User: The target is an AraC family two-component transcriptional regulator from Bacillales, possibly just one domain of it.

Target sequence: MKAIIVDDEQHVREGLMLLGDWSRFGIDTIMEAADGNEAIKLIKEHRPEIIFTDMSMPKRDGISLLKWIHSSDLSSKTIVVSGYDDFDYMRNAICYKSFDYILKPIDPDILNEILEKAINEWNQQNSPVECHQEQNREMNVIQQIEQFLLESYNKEINLQEIADRFYLSREYISRKFKQEYQATITDFITNVRMNKAKELLQNHKLKIYEIAFQVGYQDEKYFSKVFKKTEGISPNEYRSMN

Starting minibinder, 69 residues: SYEEYFRRLVDWVLGFARRQLEAGLLTSREVLREFLRLMRRAIREGSMALALAGYRVVLRHVQEQQRRQ

Computed backbone of the complex, before any changes:
């Protein structure tokens, strides 16, 4: 498979080449272009499956290139690379039906997620009927985060601490965790705490405030409120029924 | 080659951090210290994972500065 990176800044192009796990996705050839005219020549000649294009190029801007790609008979997956606060460029990416977008500075976790999605969609559209994606059988980092939460539910945990521990962006963790578990990290921790609280409530020697502290709450009243919201009855009522 | 790719990654990550310093987006002494610690270790061990960890330390700081603007 072939990719092209279109950006007038060499360090952005080099960053994408270094941060992308291109060989894992079967991308053997990465072409570069510094402007839209050079890009069009290379795209016509090589027909790359993946196109990265910057929206803010000063000469043949990314909007013009994106229009040309959209109007062309190409099955390429186009990924827009854009500056941090440029909503007008993001709107144009939507209007010209780009596959996805990446904000600068490039987050390698988001980049590789988008590459995976782009390759999977290209293969489904351009492959024999029975083509299957190969899945990695190795424990992924999101499963490692789940394990960490199960071991540390009784402590104060925030998304920044998880990001620091696993060397990942907060945005990546939030997105992937919700995709994998159909719940936010906060909701997951709450559920683990409530399940442990139900186990502890079976021991009538433990006071409710002791159970609250053991599962990670500093305020019994708040704990009881969350428990009632989750279980439909108060901790004392739950204990009385068992 | 791995060693050539690793050297390019390290050089690029160091260049990224310098560009953020010059742009006024890398202002924390603590972040710079941790970045340099990770990069020194990455070079000593030949570890791409540590070089990427250094990049992410700076990336998170820069992303935070961008949100505050």
């Amino acid at each position: 498979m072939k990719a092209i990176i279109v950006d007038d800044e060499q360090h952005v192009r080099e960053g994408l080449m270094l941060l992308g796990d291109w060989s894992r996705f079967g991308i053997d050839t990465i072409m570069e272009a510094a402007d839209g005219n050079e890009a069009i020549k290379l795209i016509k000649e090589h027909r790359p499956e993946i196109i990265f294009t910057d929206m803010s190029m000063p000469k043949r801007d990314g909007i013009s290139l994106l229009k040309w790609i959209h109007s062309s008979d190409l099955s390429s997956k186009t990924i827009v690379v854009s500056g941090y606060d440029d909503f007008d460029y993001m709107r144009n990416a939507i209007c010209y039906k780009s596959f996805d977008y990446i904000l600068k500075p490039i987050d390698p976790d988001i980049l590789n997620e988008i590459l995976e999605k782009a390759i999977n969609e290209w293969n489904q559209q351009n492959s024999p009927v029975e083509c299957h994606q190969e899945q990695n059988r190795e424990m992924n980092v999101i499963q490692q985060i789940e394990q960490f939460l199960l071991e540390s539910y009784n402590k104060e945990i925030n998304l920044q601490e998880i990001a620091d521990r696993f060397y990942l962006s907060r945005e990546y963790i939030s997105r992937k965790f919700k995709q994998e578990y159909q719940a936010t990290i906060t909701d997951f921790i709450t559920n683990v705490r409530m399940n442990k609280a139900k186990e502890l409530l079976q021991n009538h020697k433990l006071k409710i405030y002791e159970i609250a502290f053991q599962v990670g709450y500093q305020d019994e009243k708040y704990f009881s409120k969350v428990f009632k919201k989750t279980e439909g009855i108060s901790p004392n009522e739950y204990r009385s029924m068992n | 080659s791995y060693e050539e790719y690793f050297r390019r990654l390290v050089d690029w990550v160091l260049g990224f951090a310098r560009r953020q310093l010059e742009a006024g987006l890398l202002t924390s002494r603590e972040v710079l210290r941790e970045f340099l610690r990770l990069m020194r270790r990455a070079i000593r061990e030949g570890s791409m994972a540590l070089a990427l960890a250094g990049y992410r330390v700076v990336l998170r700081h820069v992303q935070e500065q961008q949100r505050r603007q």

Where does the binder sit?

Reply: Its helices 1 and 3 cover a site formed mainly by target His11, Glu14, Gly15, Leu18, Leu19, Pro108 and Asp109, in helices, and the loop from Lys104 to Asp107. All structures and binding outcomes here are computed, not measured. Each mutant is built on and compared with the best design so far, the template.

User: What do the binder edits p.Phe16Arg and p.Arg60Asn do together?

Reply: Phe16, in helix 1, rests against target Pro105, while Arg60, in helix 3, has no consistent partner. The mutant ranks lower and cannot be placed reliably. A charged side chain probably suits the proline ring less than a phenyl does, though either edit could be responsible.

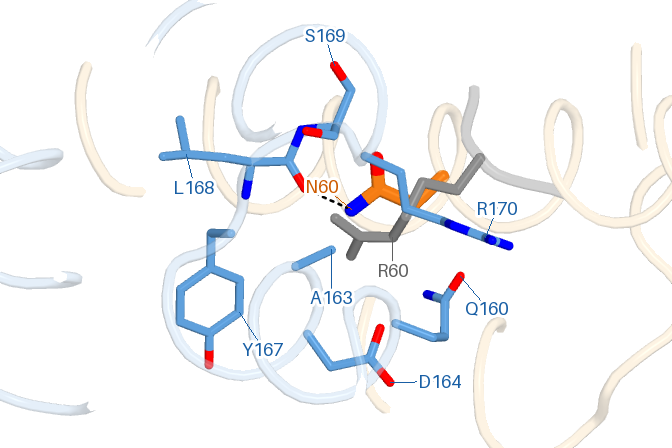
The p.Arg60Asn edit, old side chain gray and new orange, with target residues including Asp164 and Tyr167 in blue. Only one of the repeated predictions is pictured each time, with dashes for its possible hydrogen bonds; the text follows the consensus of the predictions, so the two can differ.

User: What about p.Arg19Ala?

Reply: Arg19, in helix 1, lies against target His11 and hydrogen-bonds to it. Predicted binding is weaker with alanine. The pose is uncertain, but a methyl group has neither arginine's reach nor its hydrogen-bond donors, which may explain the loss.

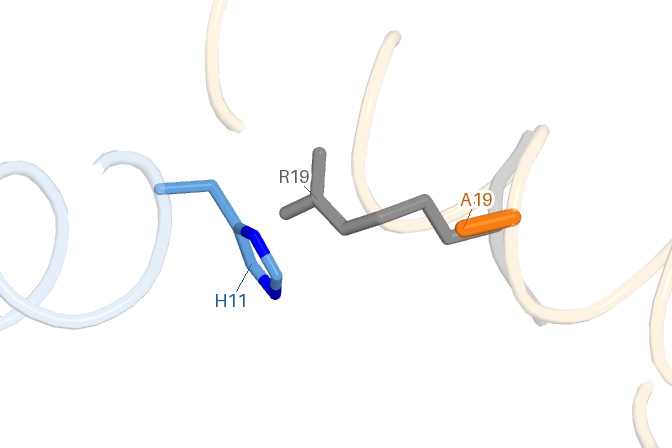
The p.Arg19Ala edit beside target His11.

User: And p.Tyr2Arg?

Reply: Tyr2, at the start of helix 1, makes no lasting contact with the target. This mutant ranks higher and becomes the template. Arg2 makes none either, so the contacts do not explain the gain.

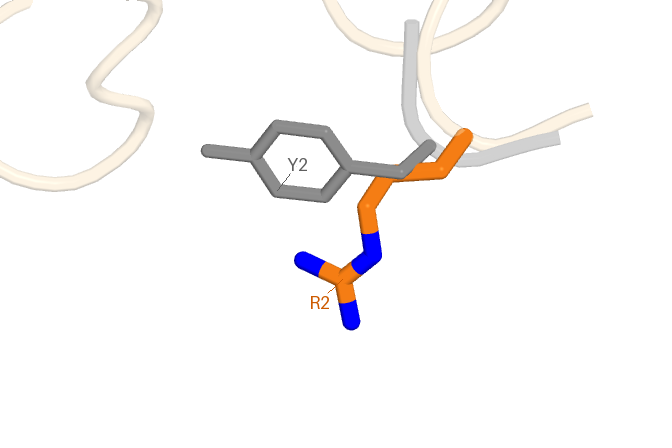
The p.Tyr2Arg edit, with no target residue near enough to draw.

User: How does p.Tyr5Asp with p.Arg56Lys fare?

Reply: Tyr5, in helix 1, touches target Leu18 and hydrogen-bonds to its backbone. Arg56, in helix 3, forms a salt bridge with target Asp109 and a hydrogen bond to the backbone of target Tyr167. The pair is predicted to impair binding, and no dependable pose emerges. Aspartate is presumably a poor cover for leucine, and lysine keeps the charge without arginine's bonding geometry, but their effects cannot be separated.

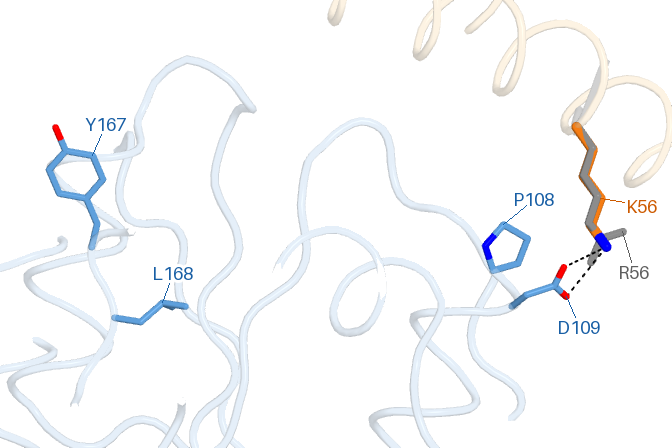
The p.Arg56Lys edit with target Pro108, Asp109, Tyr167 and Leu168.

User: What happens with p.Trp12Phe and p.Arg19Thr?

Reply: Trp12, in helix 1, spreads over target Glu14, Gly15, Leu18 and Leu19 and hydrogen-bonds to the backbone of His11, the residue binder Arg19 also holds. The mutant ranks far lower, with its placement unresolved. Phenylalanine is smaller and lacks the indole NH, and threonine is short, so both edits may loosen the hold on this target helix.

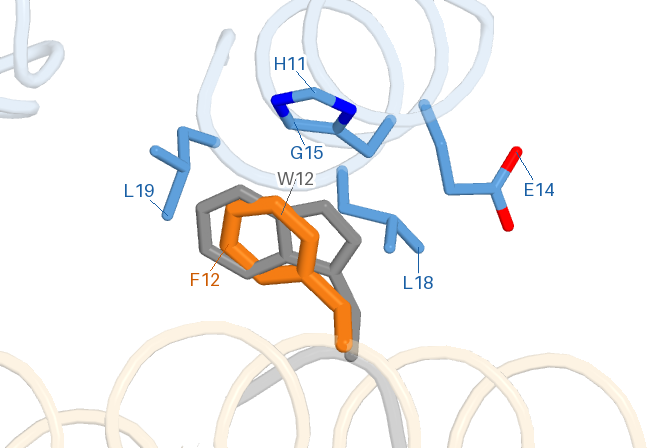
The p.Trp12Phe edit among target His11, Glu14, Gly15, Leu18 and Leu19.

User: And p.Tyr55Leu with p.Glu64Asn?

Reply: Both are in helix 3. Tyr55 nestles against target Leu19 and Pro108 and hydrogen-bonds to the backbone of Ile106, while binder Glu64 has no regular partner. Predicted binding is much weaker, and the new contacts are unclear. Leucine is hydrophobic but has no hydroxyl for that bond, a plausible cause that this pair does not isolate.

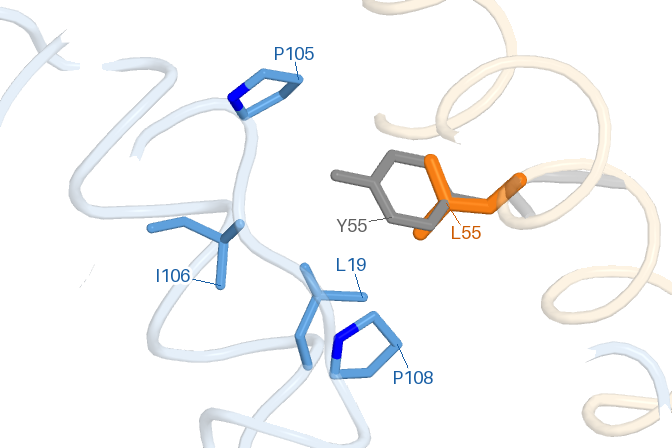
The p.Tyr55Leu edit laid onto the earlier pose, with target Leu19, Pro105, Ile106 and Pro108.

User: What does p.Gly54Ala do?

Reply: Gly54, in helix 3, does not engage the target in any sustained way. The mutant ranks about the same, so the edit is not kept. Ala54 finds no partner either. Alanine generally favors helices more than glycine does, but no benefit shows here.

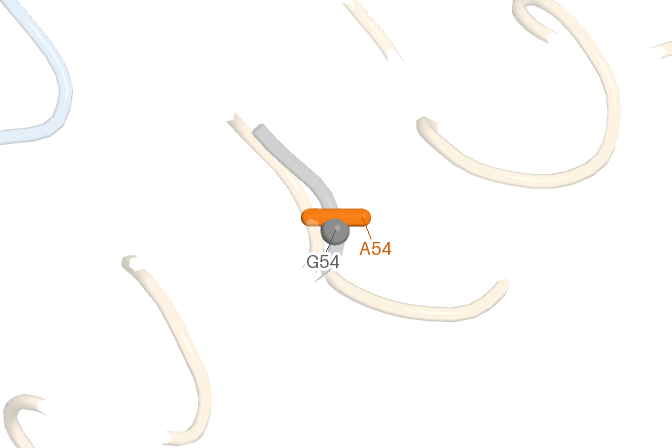
The p.Gly54Ala edit, with no target residue within drawing range.

User: What about p.Tyr55His alone?

Reply: It replaces the tyrosine that meets target Leu19, Pro108 and the Ile106 backbone. The edit is predicted to impair binding greatly, leaving no trustworthy pose. Histidine is aromatic and can hydrogen-bond, but it is shorter and more polar, so it probably cannot both cover the nonpolar patch and reach the backbone.

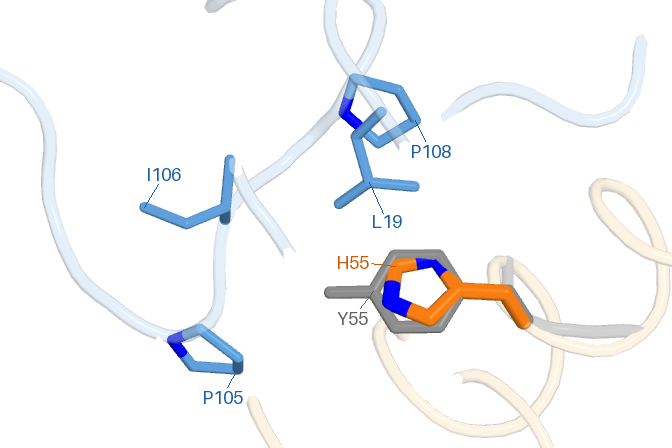
The p.Tyr55His edit overlaid on the earlier pose, near target Leu19, Ile106 and Pro108.

User: And p.Arg8Tyr with p.Tyr55Val?

Reply: Arg8, in helix 1, forms a salt bridge with target Glu14 and leans on Leu18. Binder Tyr55 occupies the patch at target Leu19 and Pro108. This mutant ranks far lower, and its position on the target is uncertain. Tyrosine cannot replace the charge pairing, and valine is small and lacks a hydroxyl, so either loss could contribute.

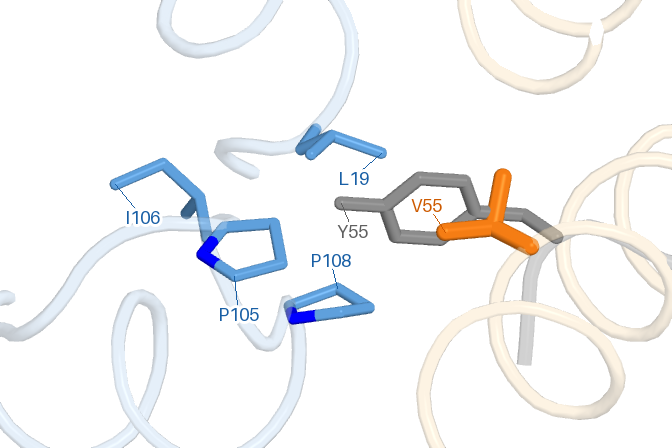
The p.Tyr55Val edit set on the earlier pose, beside target Leu19, Ile106 and Pro108.

User: How do p.Arg19Asn and p.Arg56Ile fare?

Reply: Arg19 bonds to target His11, and binder Arg56 to target Asp109 and Tyr167. Without them, predicted binding is far weaker. There is no reliable structure to inspect, but short asparagine and nonpolar isoleucine likely give up polar links on both binding helices at once.

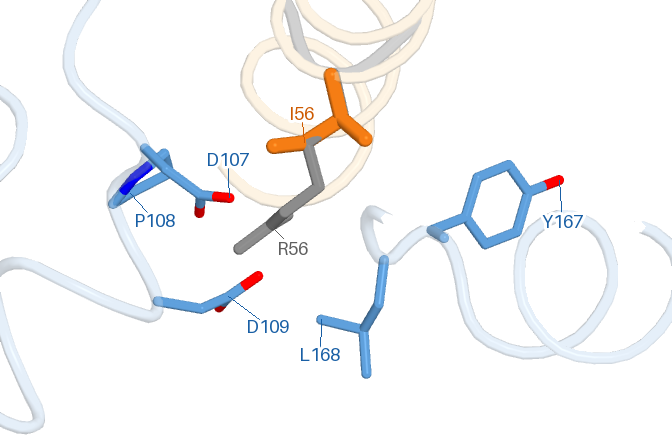
The p.Arg56Ile edit laid onto the earlier pose, with target residues including Asp107, Asp109 and Tyr167.

User: What about p.Arg19Lys?

Reply: Here the arginine against target His11 is the only residue changed. The mutant ranks far lower and has no well-defined pose. Lysine is also positive, which suggests that arginine's flat, hydrogen-bonding guanidinium matters beyond its charge. The contacts do not explain why the drop is larger than with alanine.

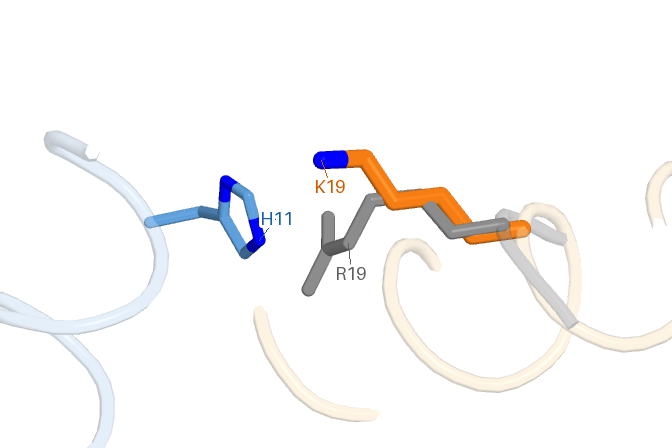
The p.Arg19Lys edit next to target His11.

User: And p.Gln66Asp?

Reply: Gln66, near the end of helix 3, touches target Tyr84. The edit is predicted to impair binding. Asp66 keeps no stable contact, and binder Val62 also loses its contact with target Pro105. Aspartate is shorter, charged and less suited to helices, so this end of the helix may sit less snugly.

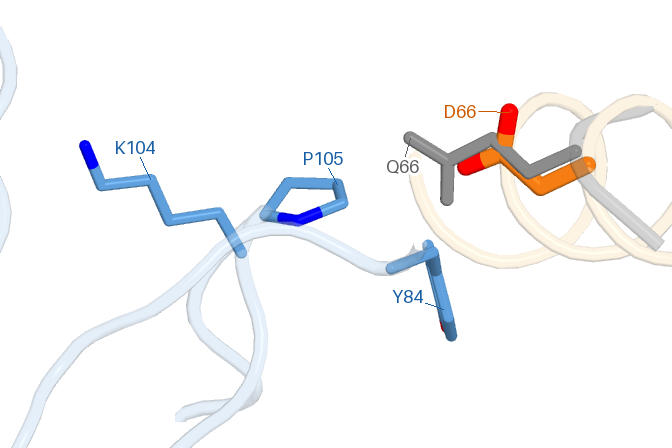
The p.Gln66Asp edit with target Tyr84, Lys104 and Pro105.

User: What does p.Phe16Tyr do?

Reply: It adds a hydroxyl to the ring lying against target Pro105. Predicted binding is much weaker, and the binder cannot be positioned with confidence. The hydroxyl may crowd its neighbors or be buried without a partner. Together with the arginine mutant, this suggests a preference for a nonpolar ring here.

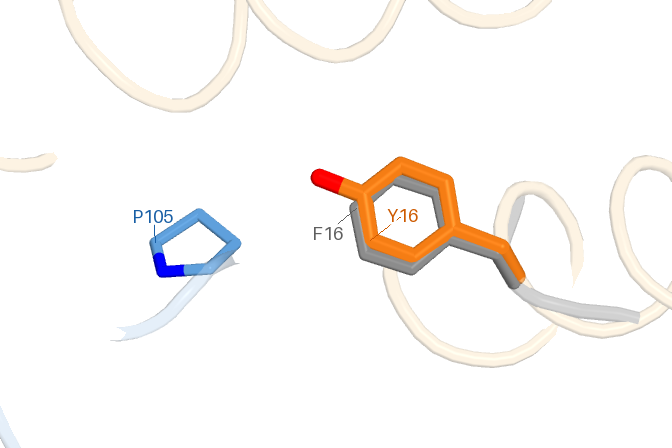
The p.Phe16Tyr edit beside target Pro105.

User: What about p.Tyr55Ile with p.Arg60Asn?

Reply: Tyr55 contacts target Leu19, Ile106 and Pro108, and in the current template binder Arg60 forms a salt bridge with target Asp164. The pair ranks far lower, with no clear pose. Losing the salt bridge may contribute, but isoleucine, like leucine, valine and histidine, probably cannot match tyrosine's combination of reach, packing and hydrogen bonding.

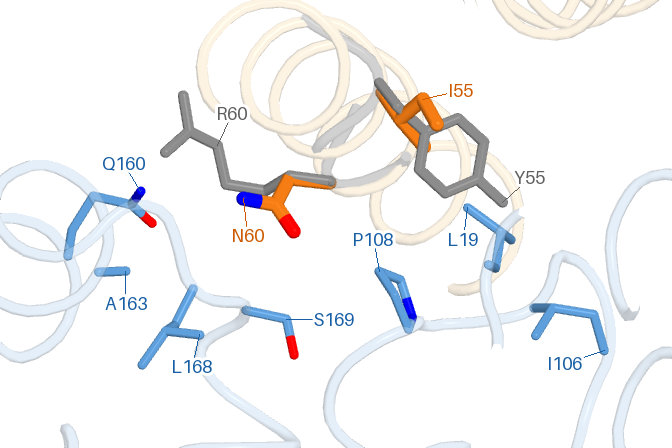
The p.Tyr55Ile and p.Arg60Asn edits on the earlier pose, with target residues including Leu19, Ile106, Pro108 and Gln160.

User: And p.Arg19Val with p.Arg60Pro?

Reply: These arginines pair with target His11 and Asp164, respectively. Predicted binding is weaker, and the new contacts cannot be trusted. Valine's side chain cannot hydrogen-bond, while proline removes a charge and may distort helix 3. Either could account for the result.

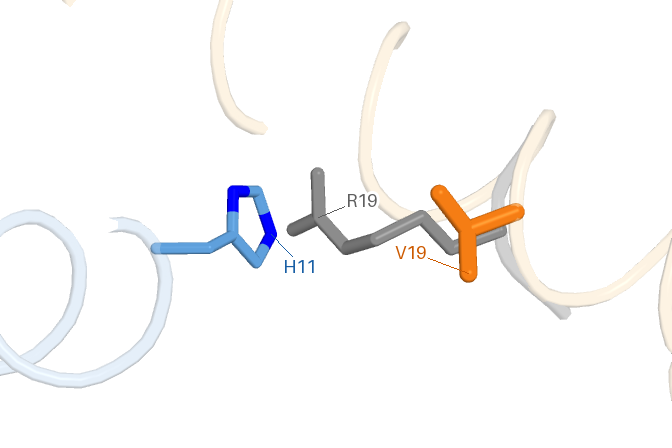
The p.Arg19Val edit near target His11.

User: How do p.Leu36Arg and p.Glu45Arg fare?

Reply: Leu36 and Glu45 lie in helix 2, and neither has a persistent target contact. The mutant ranks far higher and becomes the template. Neither arginine gains such a contact, so the interface offers no direct explanation. Added positive charge might complement a site bearing target Glu14, Asp107 and Asp109, but that is an inference, and neither edit can be credited alone.

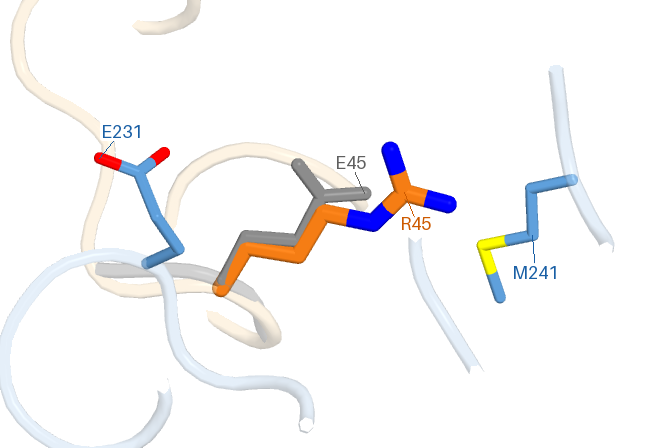
The p.Glu45Arg edit, with the old binder laid onto the new pose, near target Glu231 and Met241.

User: Which design is best overall?

Reply: The one carrying p.Tyr2Arg, p.Leu36Arg and p.Glu45Arg. Its predicted binding is far stronger than the starting design's, and its interface is modelled with confidence.

Final sequence: SREEYFRRLVDWVLGFARRQLEAGLLTSREVLREFRRLMRRAIRRGSMALALAGYRVVLRHVQEQQRRQ

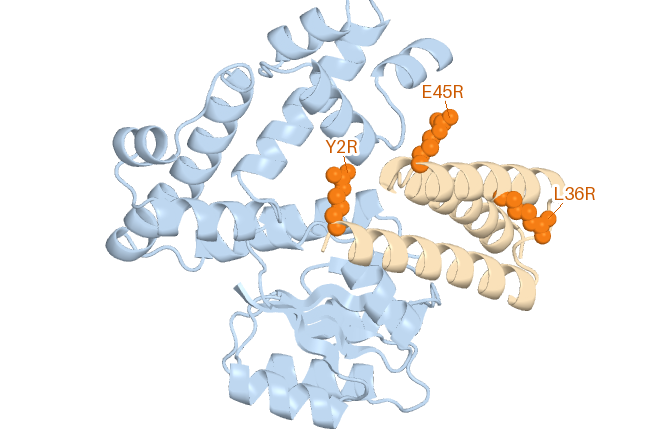
The whole final complex, target pale blue and binder pale orange, with side chains that differ from the start as orange spheres.

User: What does this target want from a binder?

Reply: The predictions favor an aromatic center flanked by arginines. On binder helix 1, Trp12 covers the target helix from His11 to Leu19, Tyr5 holds target Leu18, and Arg8 pairs with target Glu14. On helix 3, Arg56 pairs with target Asp109. These positions are edited only in pairs, so their individual weights are uncertain. Binder Leu59 and Val62, never edited, add nonpolar contact with target Pro105.

Single edits give the clearest preferences: phenylalanine at 16 against target Pro105, arginine at 19 against target His11, and tyrosine at 55 to cover target Leu19 and Pro108 while bonding to the Ile106 backbone. The predictions disfavor even similar-looking replacements there, as well as aspartate at 66, although Gln66 is not part of the final interface. They favor keeping the contact residues intact and placing arginine outside the interface, at 2 and jointly at 36 and 45.